Biochemist: The target is the HNH endonuclease signature motif containing protein from Heyndrickxia oleronia.

Its sequence is: MRLFKVNGVDMYKCESCGTLFEFDHRSKIAVCVSCRPVITPQMKLVNKFRELNAEYIEELAQARIDKSLFSNQKRRARLANVIDSYTAEQWEFCKRYFNYRCAYCGKYGKLTQDHVKPLSKGGNNTVDNIVPACRSCNCAKHDNELTFWYRNRPFYSPERESKIIEYLTLVASSD

The starting nanobody, numbered sequentially along the chain, is: DVQLQASGGGSVQAGGSLRLSCVASQNLDSGYVLGWYRQVPGSQRERVALIHDGIALYAGSVEGRFTISRDNAKNSIYLQMNNLKPEDSAVYYCRAIQDDSYWGQGTQVTVSS

Structure prediction before any mutation:
């Protein structure tokens, strides 16, 4: 568990001496440099395998999120009586198109499916109505109209807005 | 400006196969979205397949039968069309998209019953 954010950098408190040091998401080492044992060649090999496993674990975490998202969105679409045709393949294309970043704030992280026109407002669960969004942006948008909500964000980007419009036009069934 | 040259169309019996090719006039980096569209007279162009950085998206009517692929060494995009049906008859256009959109001239596919 992360202890601190300092100027946007994840910092960890050394479990041995209490010194703050930058958290390495790959190695997850919990002690500062002066409290660490000497790193041998065999330990370097073990650390590389841990890095590969960490990436795999993050992929599994997104896959679990994606499974839950699809189950929930199908139920929500049925209850709202809107069209539901969104597929896992479409979602993977979507995430890749936005470089696995939130379409709104541009940050990496766990991605949710944001309905540009909310299901509560008659939006469909379809490829031409979904963009990837971090949980924070998705929750903050709620059921607001995209243009009003997004253009009032401190992280507003005309370039990212254009990318959203271009993407939704691209994946629509007719040109 | 990117120029696209489509080829490989022709006439085939239902159940048959064709492979469409599209050659780009210059190297297209991984930032391009590449695709195939089709159009019958009197209708709008229909998206058939897209590919972006190795990930493909298909229209529901062609999924499982068509495969889009890319050969970077040859600056080429392909559409392998299997188990063709008469309703697949159309002019097929390749497309390259980054900031601007570029279209090939089209190649006719005709599937007889």
């Amino acid at each position: 568990m992360r202890l601190f954010k300092v100027n946007g950098v994840d910092m960890y408190k050394c479990e041995s001496c209490g010194t703050l040091f930058e958290f390495d998401h790959r190695s997850k080492i919990a002690v500062c440099v002066s409290c660490r044992p000497v790193i041998t060649p065999q330990m370097k090999l073990v650390n590389k395998f841990r890095e590969l496993n960490a990436e795999y674990i993050e992929e599994l975490a997104q896959a679990r999120i994606d499974k839950s998202l699809f189950s929930n969105q199908k139920r929500r679409a049925r209850l709202a009586n809107v069209i539901d045709s969104y597929t896992a393949e479409q979602w993977e294309f979507c995430k890749r198109y936005f470089n696995y970043r939130c379409a709104y704030c541009g940050k990496y992280g766990k991605l949710t499916q944001d309905h540009v026109k909310p299901l509560s407002k008659g939006g469909n669960n379809t490829v031409d109505n979904i963009v990837p969004a971090c949980r924070s942006c998705n929750c903050a948008k709620h059921d607001n109209e995209l243009t009003f909500w997004y253009r009032n964000r401190p992280f507003y980007s005309p370039e990212r807005e254009s990318k959203i419009i271009e993407y939704l036009t691209l994946v629509a069934s007719s040109d | 400006d990117v120029q696209l040259q489509a080829s490989g169309g022709g006439s085939v019996q239902a159940g048959g196969s064709l492979r469409l090719s599209c050659v780009a006039s210059q190297n297209l980096d991984s930032g391009y979205v590449l695709g195939w569209y089709r159009q019958v007279p009197g209708s709008q162009r229909e998206r058939v397949a897209l590919i972006h950085d190795g990930i493909a998206l298909y229209a529901g009517s062609v999924e499982g039968r068509f495969t889009i692929s890319r050969d970077n060494a040859k600056n080429s995009i392909y559409l392998q069309m299997n188990n063709l049906k008469p309703e697949d008859s159309a002019v097929y256009y390749c497309r390259a998209i980054q900031d601007d959109s570029y279209w090939g001239q089209g190649t006719q596919v005709t599937v007889s019953s």

Structural biologist: Every structure and outcome here reflects how a prediction model sees the interface, and none is a laboratory measurement.

Biochemist: The first design is L50H, in the nanobody's CDR2. What does the leucine touch, and what happens?

Structural biologist: Leu50 rests against the target's Phe93 and Leu170. With histidine, predicted affinity is far lower. The model cannot place the variant reliably, so its contacts are unknown, but a polar ring probably suits these greasy neighbors poorly. The starting sequence remains the baseline.

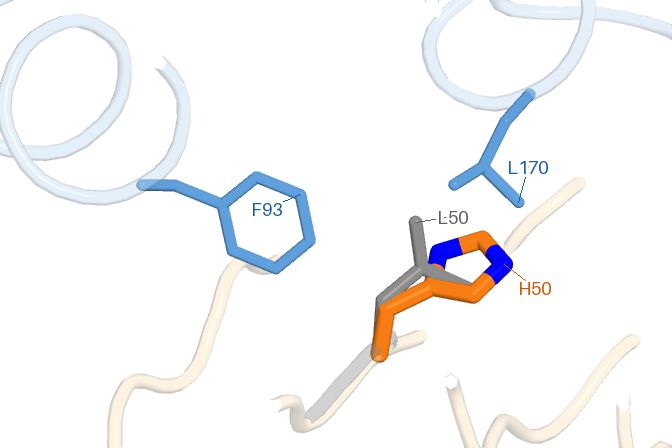
L50H overlaid on the baseline pose, with the old side chain gray, the new one orange, and target residues Phe93 and Leu170 blue. Dashes in these pictures mark polar contacts in a single prediction; only those that persist from model to model count as bonds in the text.

Biochemist: What about L57T, in the same loop?

Structural biologist: Leu57 lies against Gln90, Phe93 and Val171 on the target's helices. The predicted effect is strongly negative, and no dependable binding arrangement emerges. Threonine is shorter and more polar, so it may fail to cover that surface. Leu57 stays.

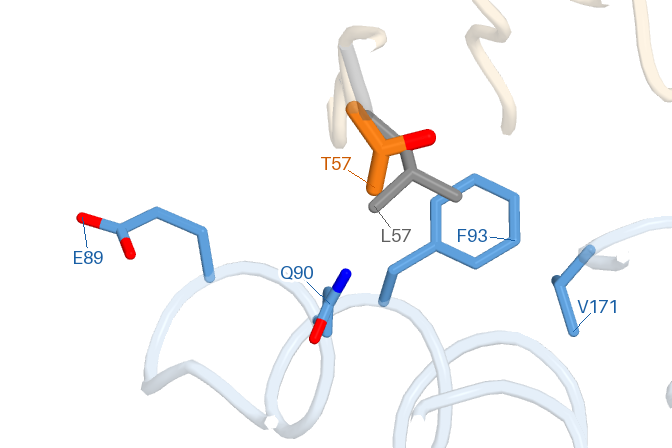
L57T laid onto the baseline pose, near target residues Glu89, Gln90, Phe93 and Val171.

Biochemist: And I55P?

Structural biologist: The binder's Ile55 contacts Glu92, Phe93 and Arg96 along a target helix. This replacement is predicted to destabilize the complex severely, and it is dropped. The resulting geometry is uncertain, though proline could both remove nonpolar contact and distort CDR2, since it restricts the backbone and lacks an amide hydrogen.

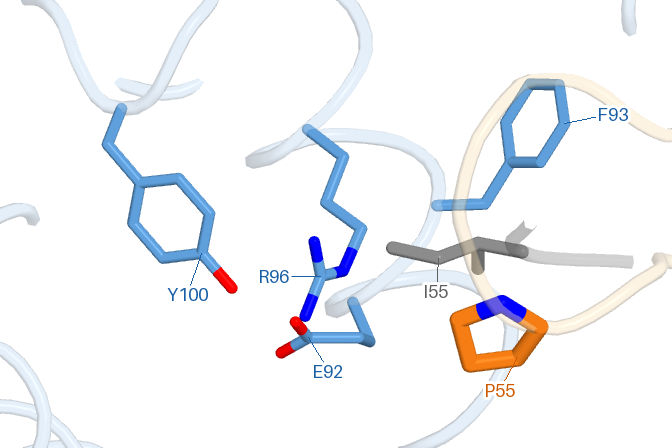
I55P with target residues Glu92, Phe93, Arg96 and Tyr100.

Biochemist: How does L50F fare?

Structural biologist: It replaces the leucine next to the target's Phe93 and Leu170. By the model, this design is much less likely to bind, and it has no trustworthy pose. Phenylalanine is hydrophobic too, so I suspect shape matters: a broad, rigid ring may not fit where leucine does. The baseline is unchanged.

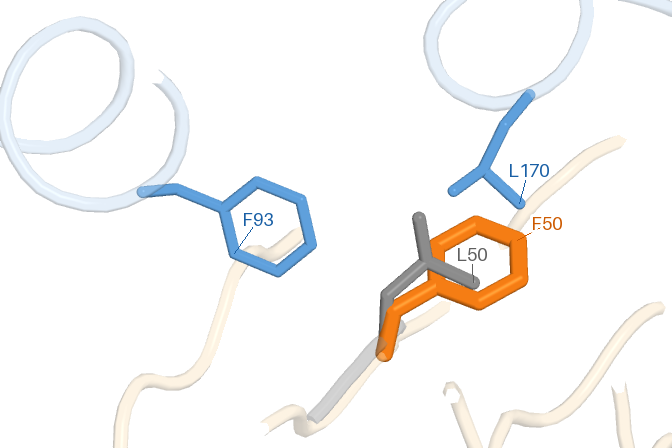
L50F superimposed on the baseline pose beside target residues Phe93 and Leu170.

Biochemist: What does I97F do in CDR3?

Structural biologist: Ile97 only grazes the target's Leu170. Predicted affinity is higher with phenylalanine, and this becomes the baseline. Phe97 settles against the target's Glu166 and Leu170, suggesting that the larger side chain spans a gap. The binder's Asp99 also ends up near Glu166, a pairing of like charges that apparently does not cancel the benefit.

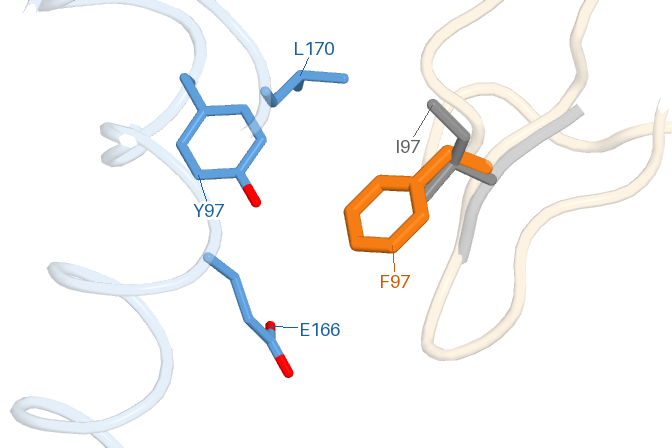
I97F with target residues Tyr97, Glu166 and Leu170.

Biochemist: With Phe97 in place, what about R95H?

Structural biologist: The binder's Arg95 forms a salt bridge with the target's Asp175 in the starting design, though in this baseline it just brushes Leu170. The replacement has a large negative predicted effect and is discarded. The model finds no convincing placement, and arginine's faint contact does not explain so large a loss.

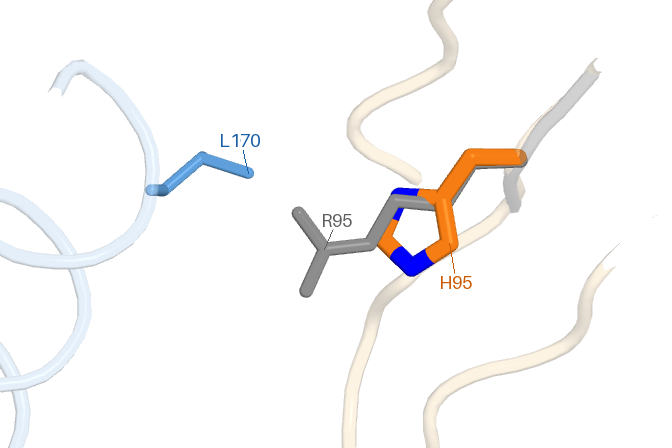
R95H overlaid on the baseline pose near target residue Leu170.

Biochemist: What happens with G31N, in CDR1?

Structural biologist: Gly31 has no consistent contact with the target. The design is more likely to bind, by the model, so Asn31 is carried forward with Phe97. The asparagine makes only glancing contact with the target's Arg96. A polar amide is a reasonable neighbor for arginine, and replacing glycine may steady the loop, but the contact alone is a thin explanation.

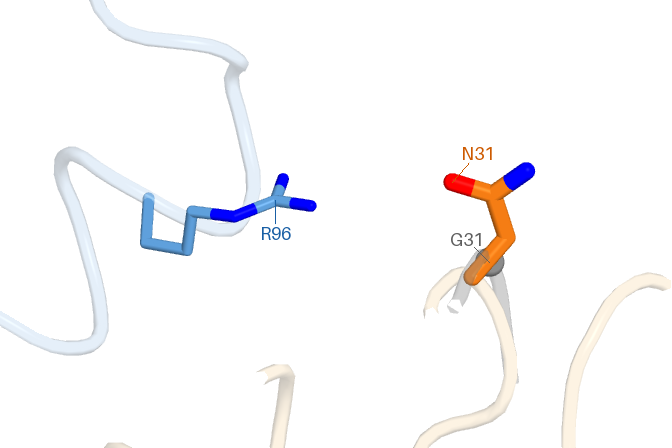
G31N with target residue Arg96.

Biochemist: And V33M, farther along that loop?

Structural biologist: Val33 sits against the target's Tyr97 and Leu170. Predicted affinity is much lower with methionine, so valine stays. There is no reliable complex to inspect, but the longer side chain may be hard to accommodate in a space that suits a compact, branched one.

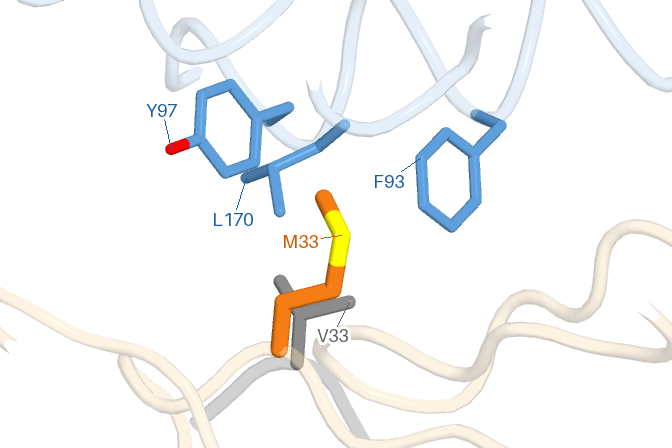
V33M with target residues Phe93, Tyr97 and Leu170.

Biochemist: How about V33I?

Structural biologist: Starting again from valine against the target's Tyr97 and Leu170, predicted affinity is essentially unchanged. Ile33 keeps both contacts, while the binder's His52 loses its contact with the target's Tyr97. The extra carbon seems tolerable when valine's branching is preserved, but it offers no clear advantage, and the baseline keeps Val33.

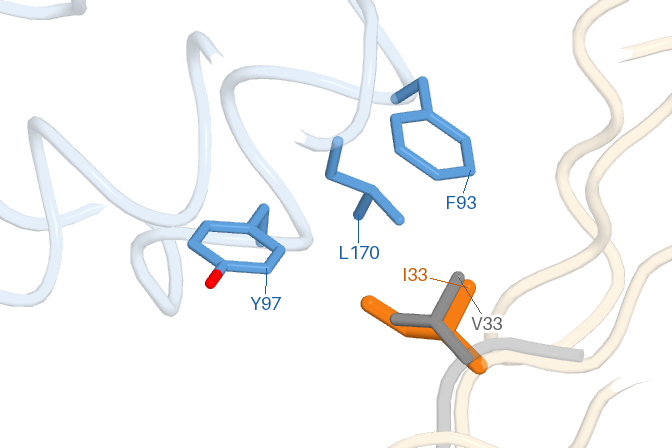
V33I with target residues Phe93, Tyr97 and Leu170.

Biochemist: What does the model make of R95S?

Structural biologist: Arg95 has only that light contact with the target's Leu170. Serine is predicted to destabilize the complex greatly, leaving its arrangement unresolved, so arginine is retained. Again the baseline contacts give no answer. Both serine and histidine give up arginine's reach and dependable positive charge, which might support the nanobody's own structure or attract the target's acidic end.

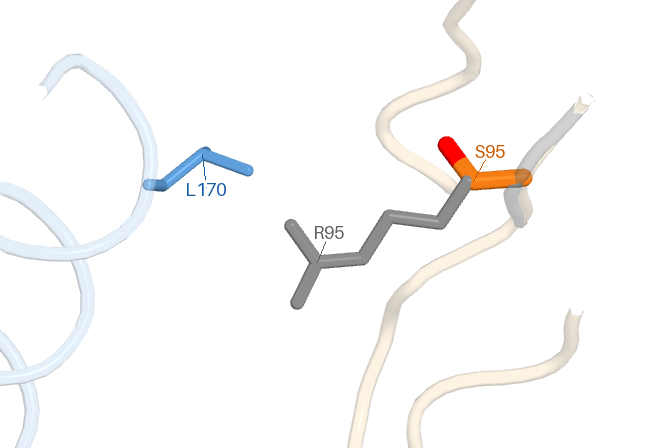
R95S laid onto the baseline pose near target residue Leu170.

Biochemist: What about F97K?

Structural biologist: The binder's Phe97 leans on the target's Glu166 and Leu170. With lysine, the model rates binding as far less likely, and Phe97 stays. One could imagine a salt bridge to Glu166, but no credible pose supports it. My inference is that broad nonpolar contact matters more here than a complementary charge.

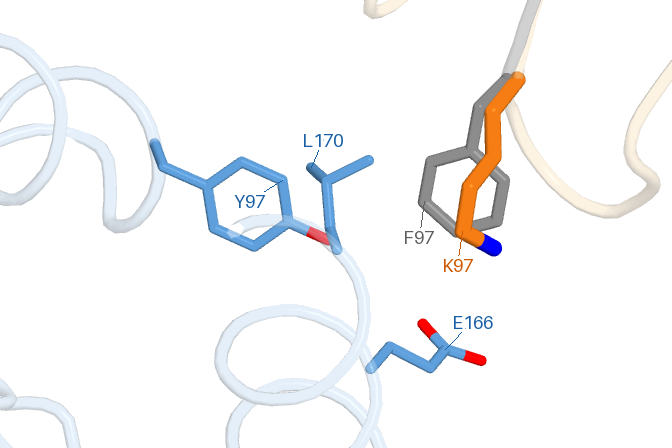
F97K overlaid on the baseline pose with target residues Tyr97, Glu166 and Leu170.

Biochemist: Back in CDR2, what does H52L do?

Structural biologist: His52 meets the target's Phe93, Arg96 and Tyr97. Leucine is predicted to stabilize the complex, and it joins Asn31 and Phe97 in the baseline. Leu52 keeps the same partners. Elsewhere, the binder's Asn31 gains a hydrogen bond to Arg96, and its Val33 gains contact with Phe93. A nonpolar side chain may fit the target's aromatic rings better and let neighboring binder residues settle closer.

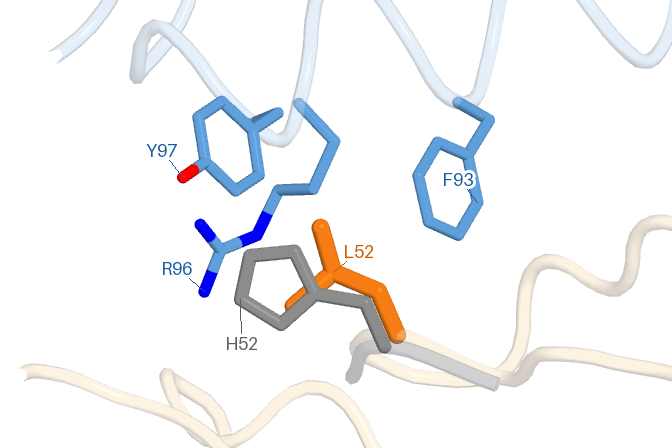
H52L with target residues Phe93, Arg96 and Tyr97.

Biochemist: How does L50G compare with that baseline?

Structural biologist: Leu50 still contacts the target's Phe93 and Leu170. The predicted effect is sharply negative, so leucine remains. The model cannot settle on a complex. Removing the side chain probably leaves a hollow against that hydrophobic surface, and it may loosen the backbone as well.

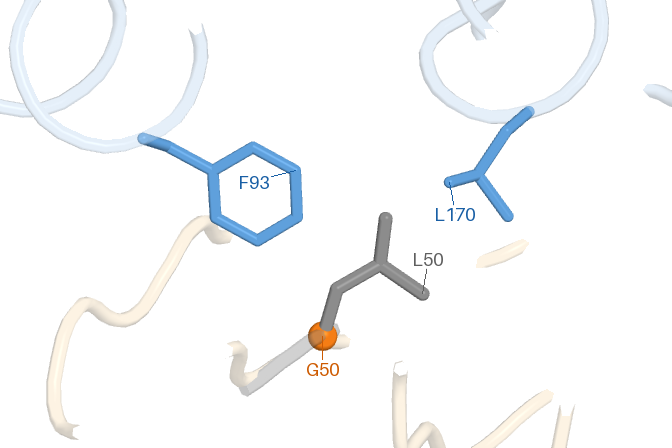
L50G superimposed on the baseline pose with target residues Phe93 and Leu170.

Biochemist: And L57F?

Structural biologist: In this baseline, Leu57 touches the target's Gln90 and Phe93. Phenylalanine gives far lower predicted affinity and is not kept. Its contacts cannot be read with confidence. Since both a small polar residue and a large aromatic one fare badly here, the site seems to favor leucine's combination of size, shape and hydrophobicity.

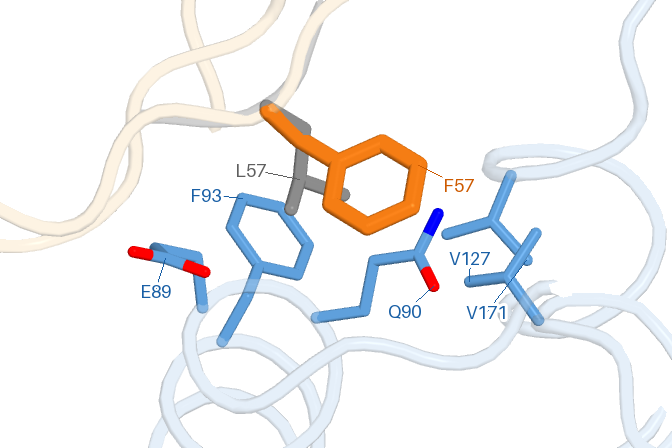
L57F laid onto the baseline pose with target residues Glu89, Gln90, Phe93, Val127 and Val171.

Biochemist: What comes of L50I?

Structural biologist: The leucine's target partners are again Phe93 and Leu170. The predicted effect is about neutral, and the baseline keeps Leu50. Ile50 holds both contacts, and the binder's Leu57 picks up one with the target's Glu89. Set beside histidine, phenylalanine and glycine, this suggests that the position needs an aliphatic side chain of about leucine's volume, with some freedom in branching.

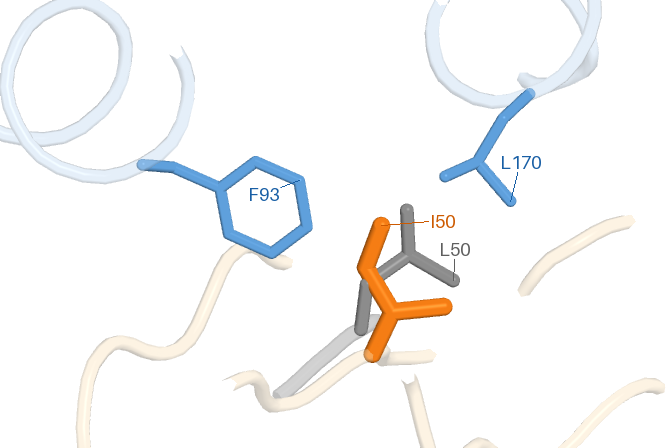
L50I with target residues Phe93 and Leu170.

Biochemist: What about V33K?

Structural biologist: Val33 now nestles among the target's Phe93, Tyr97 and Leu170. The lysine design is much less likely to bind, by the model, and is set aside. No reliable pose results, but lysine would presumably bring both excess length and a charge into a nonpolar site. That fits the loss with methionine and the tolerance of isoleucine.

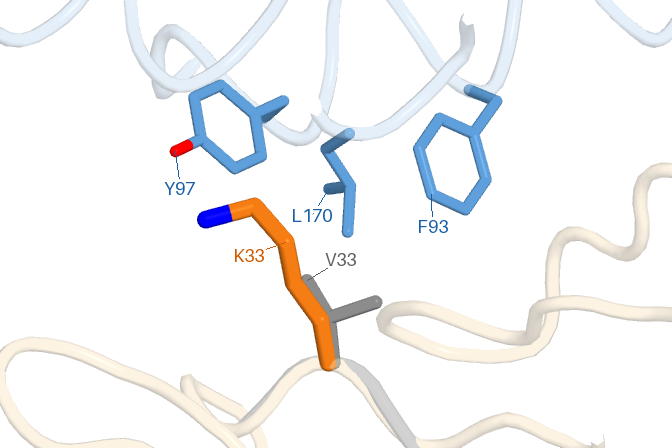
V33K overlaid on the baseline pose with target residues Phe93, Tyr97 and Leu170.

Biochemist: Which design is best overall?

Structural biologist: It is G31N/H52L/I97F. Its predicted affinity is far higher than that of the starting nanobody, and the model is confident about its interface.

Its sequence is: DVQLQASGGGSVQAGGSLRLSCVASQNLDSNYVLGWYRQVPGSQRERVALILDGIALYAGSVEGRFTISRDNAKNSIYLQMNNLKPEDSAVYYCRAFQDDSYWGQGTQVTVSS

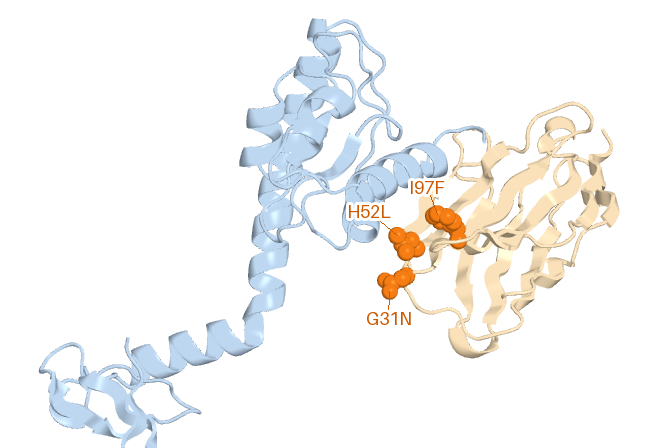
The whole final complex, with the target pale blue, the binder pale orange, and the G31N/H52L/I97F side chains as orange spheres.

Biochemist: So what does this target want from a binder?

Structural biologist: The predictions favor closely fitted nonpolar side chains over the target's helical patch of Phe93, Tyr97 and Leu170. On the binder, that means valine or isoleucine at 33, leucine or isoleucine at 50, leucine at 52 and 57, and isoleucine at 55. Phenylalanine at binder position 97 extends the coverage to the target's Glu166.

Polar contacts border that patch. In the final model, the target's Arg96 forms a salt bridge with the binder's Asp53 and hydrogen bonds with its Asn31 and the backbone of its Ser30. The nanobody's framework holds the target's tail: Arg47 hydrogen bonds to the backbone from Val171 to Ser173, and Arg45 pairs backbone to backbone with Asp175. Of these polar binder positions, only 31 is tested by a replacement, so the value of the others is inferred from the structure.

The predictions disfavor lysine at binder positions 33 and 97, methionine at 33, rings or glycine at 50, proline at 55, and threonine or phenylalanine at 57. They also favor keeping the binder's Arg95, although its contacts do not show why. Extra bulk appears to help where a side chain falls short of the target, as Ile97 does, while positions that already fit closely favor keeping about the same size.